Biochemist: The target is a PqqD family protein from an unclassified Actinomadura, possibly a single domain of it, and the binder is a nanobody.

Target sequence: MTVYAPAGGVECNDLGEQMLLTTPSGKYLVLEGTAVVLWRLIDGSRTLDDLAAACGREYEGDPAQIRRDLAEVLDDWAGRGLVTAAA

Starting design: QVQLVESGGSLVQPGGSLRLSCAASGRTLFIQVMGWFRQAPGKEREFVAAIGWAGGITNYADSAKGRFTLSRDNTKNTVYLQMNSLKPDDTAVYYCAADLVILNVRSEEGYSYWGQGTQVTVSS

Predicted structure:
């Protein structure tokens, strides 16, 4: 059972409508809108299904499509060193 | 996959105007930044303009300031580049680009997804 968490060394400054992330290498990244909502849900306790259910409550849309979109976003963010998948 | 499709490229006279569109499909709920780059023949691709999800992070190359306006319609998952006062130097293939984070909006390395380009030709 895979849960998602912020990667080690990523610092987060929650500005409300924006989220500022700082990687260990010193890069600044900004998230806005739906990505801020998603980032707040990534706390080490939620599986992909949990995240899809939470996003489904926030945004109307086809649940299966939301789950596929989330899987791809999480894979992309993991590849950037922003999140980790853990058992 | 995010897919980007540019449209609106055309032949236009100097001093004219043109509006480019870039429609995004796929995981559009999470696209954080969309931008435009252009490549003239024999030159490296260069930054034109970029806009963040909420429209608050808007950035223009010096060559575009005052002449180009970038806007975003999140209900259609589309960005528009309004180009006014066009000059022959604006002739290029214009590429739409997008990313799922906002990192370095002026550099190609800040964008993971690219369209195939639309040709803009400014000639009398």
């Amino acid at each position: 059972m895979t849960v998602y968490a912020p990667a080690g060394g990523v610092e987060c400054n929650d500005l409300g409508e924006q989220m500022l992330l700082t990687t260990p290498s010193g890069k600044y990244l900004v998230l806005e809108g739906t990505a801020v909502v998603l980032w707040r849900l990534i706390d080490g306790s939620r599986t992909l299904d949990d995240l899809a259910a939470a996003c489904g409550r926030e945004y109307e849309g086809d649940p299966a499509q939301i789950r596929r979109d989330l899987a791809e976003v999480l894979d992309d963010w993991a590849g950037r060193g922003l999140v980790t998948a853990a058992a | 996959q995010v897919q980007l499709v540019e449209s609106g490229g055309s032949l236009v006279q100097p001093g004219g105007s043109l509006r480019l569109s870039c429609a995004a499909s796929g995981r559009t709920l999470f696209i954080q930044v969309m931008g435009w780059f252009r490549q003239a023949p024999g030159k490296e691709r260069e930054f034109v303009a970029a806009i963040g999800w909420a429209g608050g992070i808007t950035n223009y190359a010096d060559s575009a300031k005052g002449r180009f306006t970038l806007s975003r319609d999140n209900t259609k998952n589309t960005v528009y580049l309004q180009m006014n006062s066009l000059k022959p130097d604006d002739t290029a293939v214009y590429y739409c680009a997008a990313d799922l984070v906002i990192l370095n909006v002026r550099s190609e390395e800040g964008y993971s997804y690219w369209g195939q380009g639309t040709q803009v030709t400014v000639s009398s």

How does the nanobody sit?

Structural biologist: All structures and outcomes here come from computation, with nothing measured. Numbering runs sequentially along each chain, without an antibody scheme. In CDR1, binder F30 lies against the target's helical residues T34, L38, D69, L70 and V73. CDR3 follows a target strand, where binder I102 makes a backbone hydrogen bond with target V30, and also reaches target R80. Binder Q32, W53 and A54 gather around the target's loop residue E32.

Biochemist: With that as the baseline, what do I102→T and L103→K in CDR3 do together?

Structural biologist: Predicted affinity decreases. Binder I102 originally packs against target V30 and E32, and L103 against target L29, but the variant has no reliable pose. Making both residues polar may weaken the hold on the strand, though neither can be blamed individually.

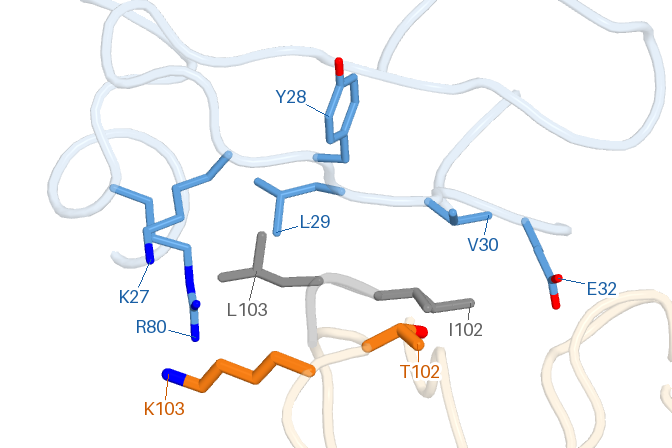
I102→T and L103→K beside target L29, V30 and E32, with old side chains gray, new ones orange and target residues blue. Throughout, dashed lines are the polar contacts of just the one model drawn; the description keeps to bonds found in a majority of the models.

Biochemist: What about F30→L in CDR1 with D99→A in CDR3?

Structural biologist: The pair is expected to hurt, and the model cannot place the binder with confidence. Leucine offers the target helices less surface than phenylalanine, while alanine cannot make D99's salt bridge to target R80. Either loss could be responsible.

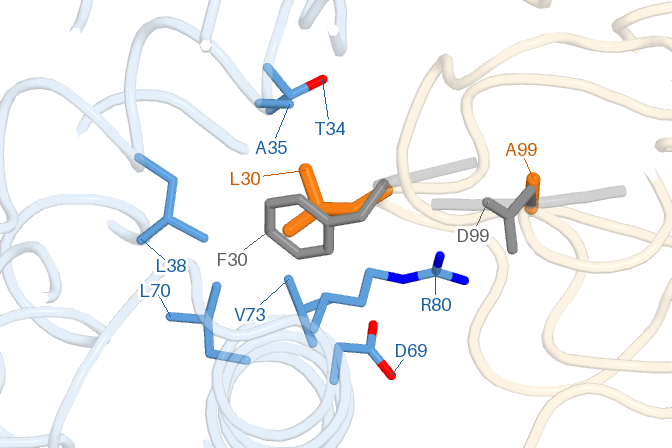
F30→L and D99→A with target T34, L38, V73 and R80.

Biochemist: And D99→E with Y113→V, both in CDR3?

Structural biologist: The predicted effect is negative, again without a dependable pose. Glutamate keeps the charge but is longer, which might misalign the bridge to target R80. Binder Y113 only grazes target D76 in the baseline, but its contribution cannot be separated here.

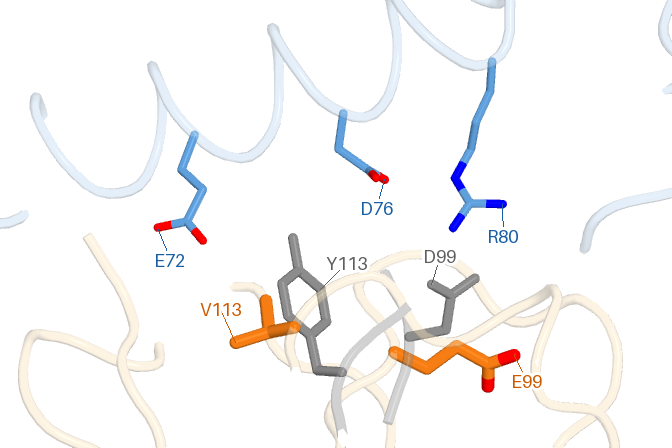
D99→E and Y113→V near target D76 and R80.

Biochemist: How does V101→W in CDR3 fare?

Structural biologist: It is predicted to be harmful. The valine nestles among target L29, L31 and R80, where strand meets helix. With tryptophan the pose becomes uncertain, plausibly because the large ring does not fit.

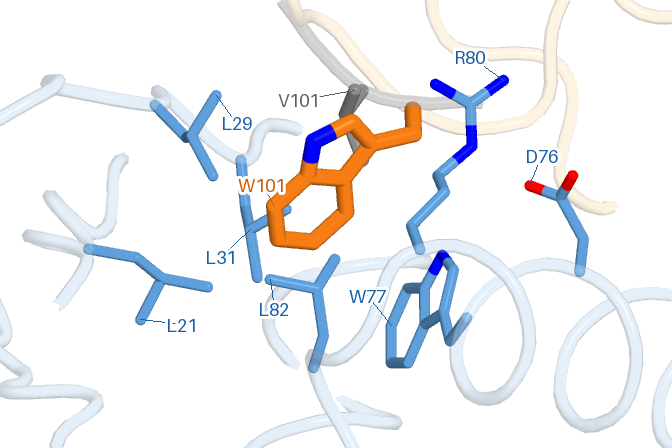
V101→W among target L29, L31, W77 and R80.

Biochemist: Further along CDR3, what does V105→T do?

Structural biologist: Predicted affinity is essentially unchanged. Neither side chain makes lasting contact with the target, so the added hydroxyl probably has little to influence. The baseline keeps valine.

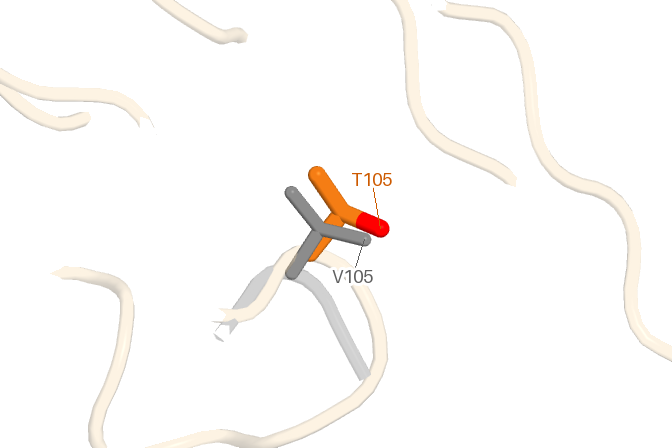
V105→T, with no target residue close enough to be drawn.

Biochemist: What happens with V101→K?

Structural biologist: Predicted affinity falls, and no convincing pose emerges. Lysine would bring a positive charge beside target R80 and the leucines that valine covers. Taken with tryptophan, this suggests a site for something compact and nonpolar.

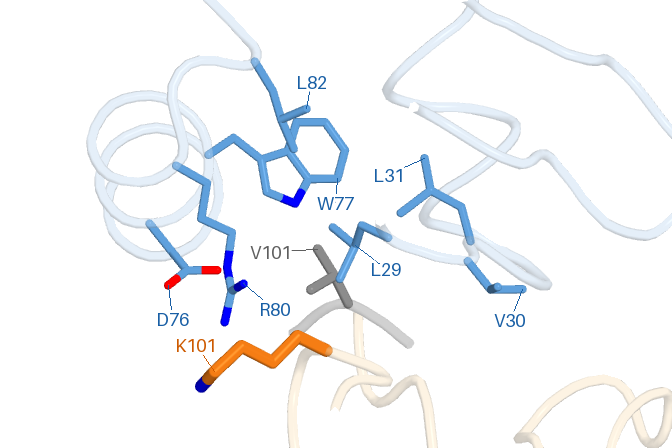
V101→K near target L29, L31 and R80.

Biochemist: How about I57→V in CDR2?

Structural biologist: That is predicted to be harmless, though it is not adopted. Isoleucine brushes target Q18, V30 and E32, and valine still brushes Q18 and E32, so the position looks peripheral. Binder W53's packing on target E32 and L100's backbone hydrogen bond to target W77 also disappear, at no apparent cost.

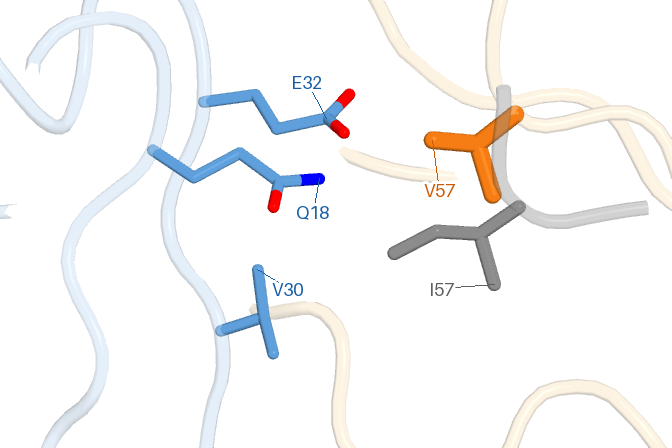
I57→V beside target Q18, V30 and E32.

Biochemist: What does F30→R do in CDR1?

Structural biologist: The substitution is expected to hurt. The phenyl ring rests on a largely nonpolar patch including target L38, L70 and V73, and arginine yields no trustworthy pose. Burying a charge there is probably costly, even with target D69 nearby.

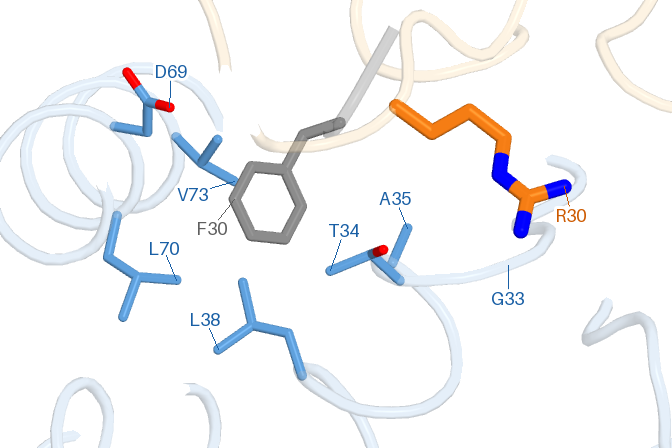
F30→R with target T34, L38, D69, L70 and V73.

Biochemist: And L103→S in CDR3?

Structural biologist: Predicted affinity increases, and this variant becomes the baseline. Leucine's packing on target L29 gives way to light contact with target Y28 and L29. Elsewhere, binder Y113 gains a hydrogen bond to target D76, while W53 loses its backbone bond to target E32. A smaller residue may let CDR3 settle differently, but the contacts offer no clear explanation.

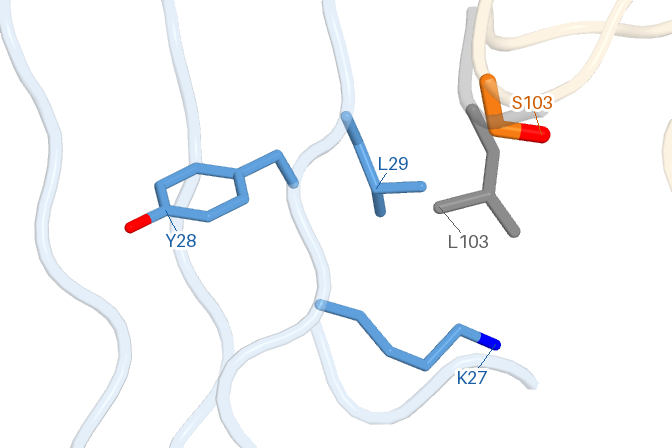
L103→S beside target K27, Y28 and L29.

Biochemist: What about L100→I with I102→V, also in CDR3?

Structural biologist: Predicted affinity falls sharply, and the pose is no longer reliable. In the baseline, binder L100 lies on target V73 and D76, and I102 on target V30 and E32. Both substitutions preserve hydrophobicity, so branching or reach may matter for at least one of them.

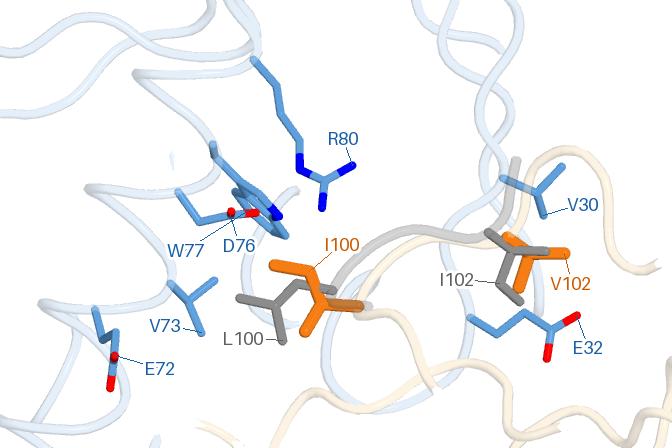
L100→I and I102→V with target V30, E32, V73 and D76.

Biochemist: How does G52→R in CDR2 turn out?

Structural biologist: The predicted effect is strongly positive, and arginine joins the baseline. Glycine has no stable contact with the target, whereas arginine forms a salt bridge with target E32. Binder Q32 stops packing on that glutamate, but the new charge pairing seems to more than compensate.

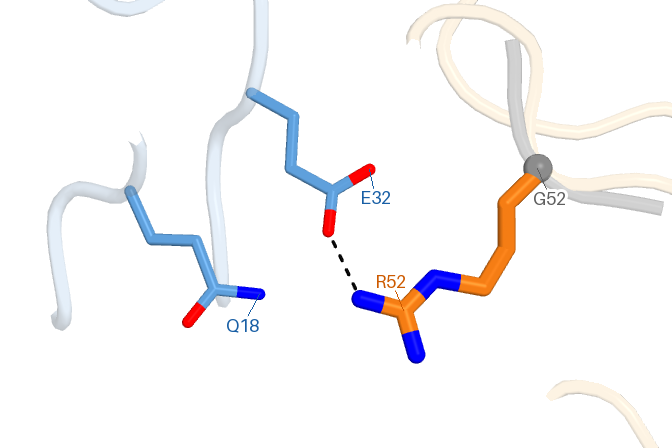
G52→R near target Q18 and E32.

Biochemist: What does Q32→N in CDR1 do?

Structural biologist: It is expected to hurt badly. The shorter amide still hydrogen-bonds to the backbone of target E32, while binder L100 loses its backbone bond to target W77. That same bond vanishes harmlessly with I57→V, so the contacts do not account well for so large a drop.

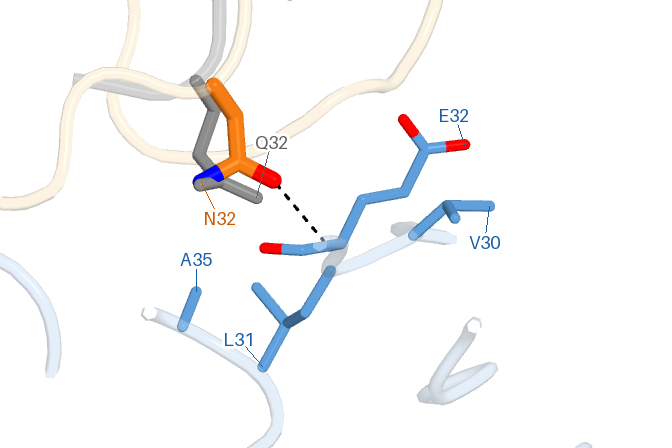
Q32→N beside target L31, E32 and A35.

Biochemist: And Q32→P together with I102→L?

Structural biologist: Predicted affinity decreases steeply, with no confident placement of the binder. Proline lacks the amide that bonds to target E32's backbone, and it constrains CDR1. Leucine changes the shape presented to target V30. Their effects cannot be disentangled.

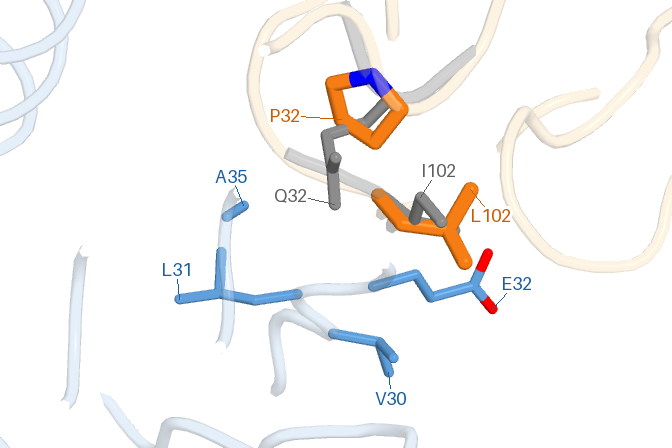
Q32→P and I102→L near target V30, E32 and A35.

Biochemist: What happens with Y113→M in CDR3?

Structural biologist: The predicted effect is neutral, and tyrosine stays. Methionine gives up the hydrogen bond to target D76 and finds no regular partner. That bond appears dispensable, which also makes it a doubtful explanation for the gain from L103→S.

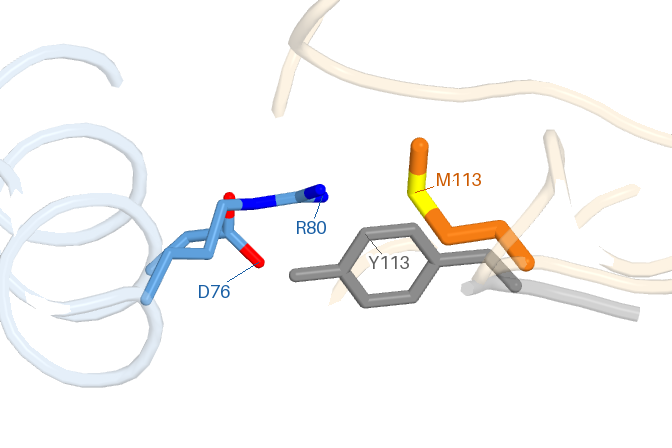
Y113→M near target D76 and R80.

Biochemist: How about R27→T in CDR1 with G55→S in CDR2?

Structural biologist: Together they are predicted to be helpful, and both enter the baseline. Binder R27, which by now lies against target Q65, becomes a threonine resting on target D69 and E72. Where glycine had no lasting contact, S55 hydrogen-bonds to target E32 through both its backbone and its hydroxyl. Binder L29 also gains packing on target D69. The benefit could come from either loop or both.

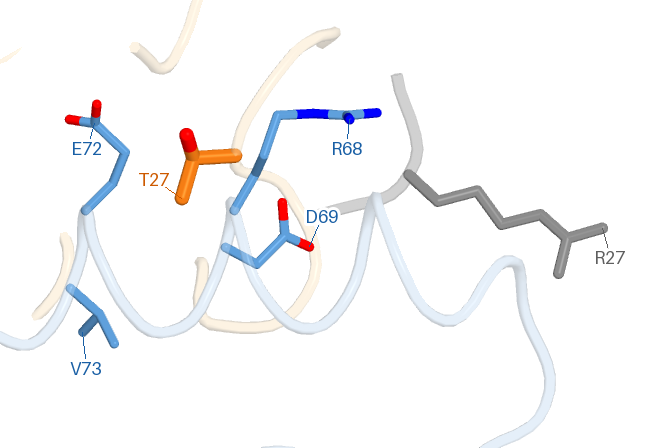
R27→T near target D69, E72 and V73, with the old binder laid onto the new pose.

Biochemist: What does the neighboring T28→S do?

Structural biologist: Predicted affinity holds steady, so the baseline is retained. Both residues only skim target D69, suggesting that threonine's methyl group matters little. Binder T27 picks up a backbone hydrogen bond to target E72 and packing on target V73, without a clear benefit.

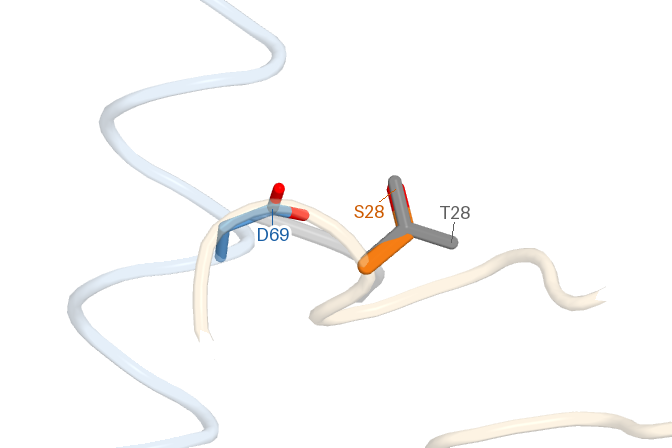
T28→S beside target D69.

Biochemist: And S55→K in CDR2?

Structural biologist: It is predicted to be harmless, with no gain to carry forward. Serine's hydrogen bonds to target E32 are replaced by a salt bridge from lysine to target E17. One polar interaction may simply offset the other.

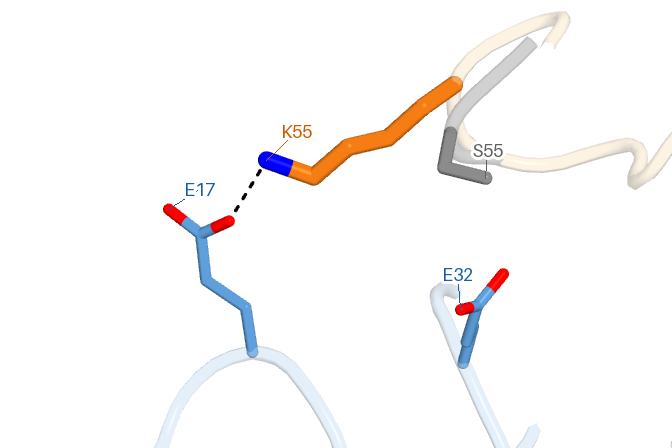
S55→K with target E17 and E32.

Biochemist: What about R52→P in the same loop?

Structural biologist: Predicted affinity falls. The salt bridge to target E32 dwindles to a glancing contact. Binder S55 also loses its side-chain hydrogen bond to that glutamate, and binder L29 its packing on target I66. Proline may distort the loop, but since glycine also fares worse than arginine, the charge pair probably matters.

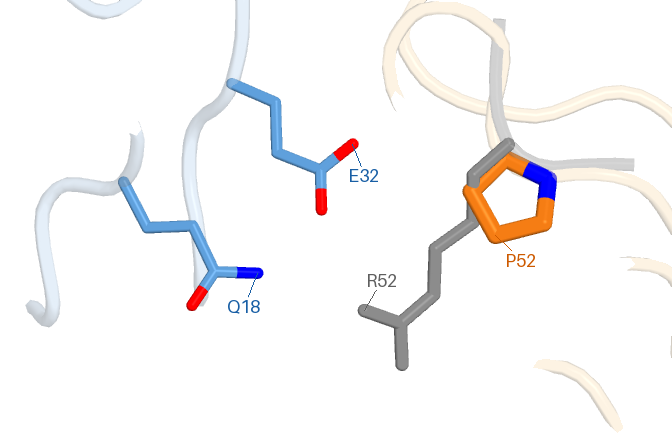
R52→P near target Q18 and E32.

Biochemist: How does T27→E in CDR1 fare?

Structural biologist: Predicted affinity stays about level, and threonine remains. Glutamate keeps the packing on target D69 and E72 and adds target R68, but its charge sits close to that of E72. Binder L29 loses its packing on target I66 and its backbone bond to target D69. Gains and losses may roughly cancel.

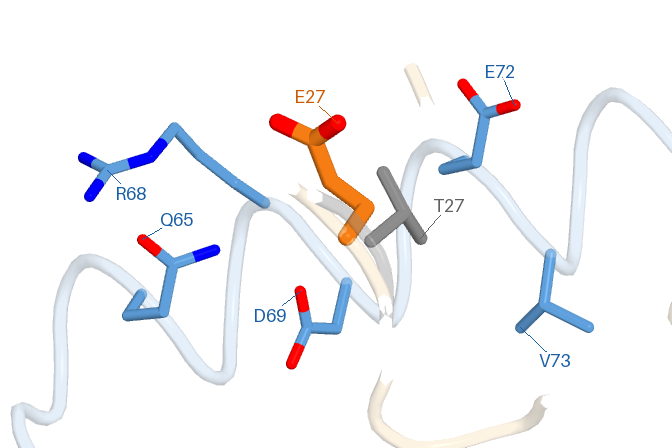
T27→E among target R68, D69 and E72.

Biochemist: Which design comes out best overall?

Structural biologist: The one carrying L103→S, G52→R, R27→T and G55→S. Its predicted affinity is far above that of the start, and its interface is modelled with confidence.

Final design: QVQLVESGGSLVQPGGSLRLSCAASGTTLFIQVMGWFRQAPGKEREFVAAIRWASGITNYADSAKGRFTLSRDNTKNTVYLQMNSLKPDDTAVYYCAADLVISNVRSEEGYSYWGQGTQVTVSS

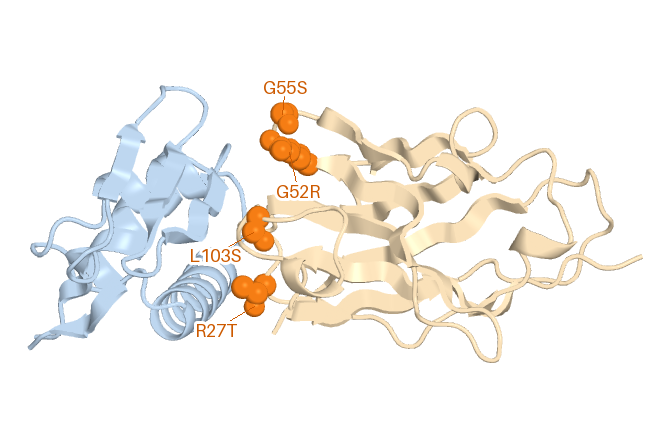
The whole final complex, with the target pale blue, the binder pale orange and side chains that differ from the start as orange spheres.

Biochemist: So what does this target want from a binder?

Structural biologist: The predictions favor nonpolar contacts on its helices and strand, with complementary charges nearby. Binder F30 covers the helical patch around target L38, L70 and V73, supported by binder L29 against target Y59, I66 and D69. In CDR3, they favor compact, nonpolar V101 against target L29, L31, W77 and R80. Binder L100, I102 and the D99 salt bridge to target R80 look worth preserving, although they are only ever changed in pairs of substitutions.

Around target E32, the predictions favor arginine at binder position 52 and glutamine at 32, with serine or lysine acceptable at 55. Serine is preferred to leucine at 103, while binder positions 27, 28, 57, 105 and 113 tolerate some variation. The changes to avoid are a positive charge at 30 or 101, a bulky ring at 101, proline at 52 and a shorter amide at 32. Even conservative substitutions in the heart of this interface can carry a large predicted cost.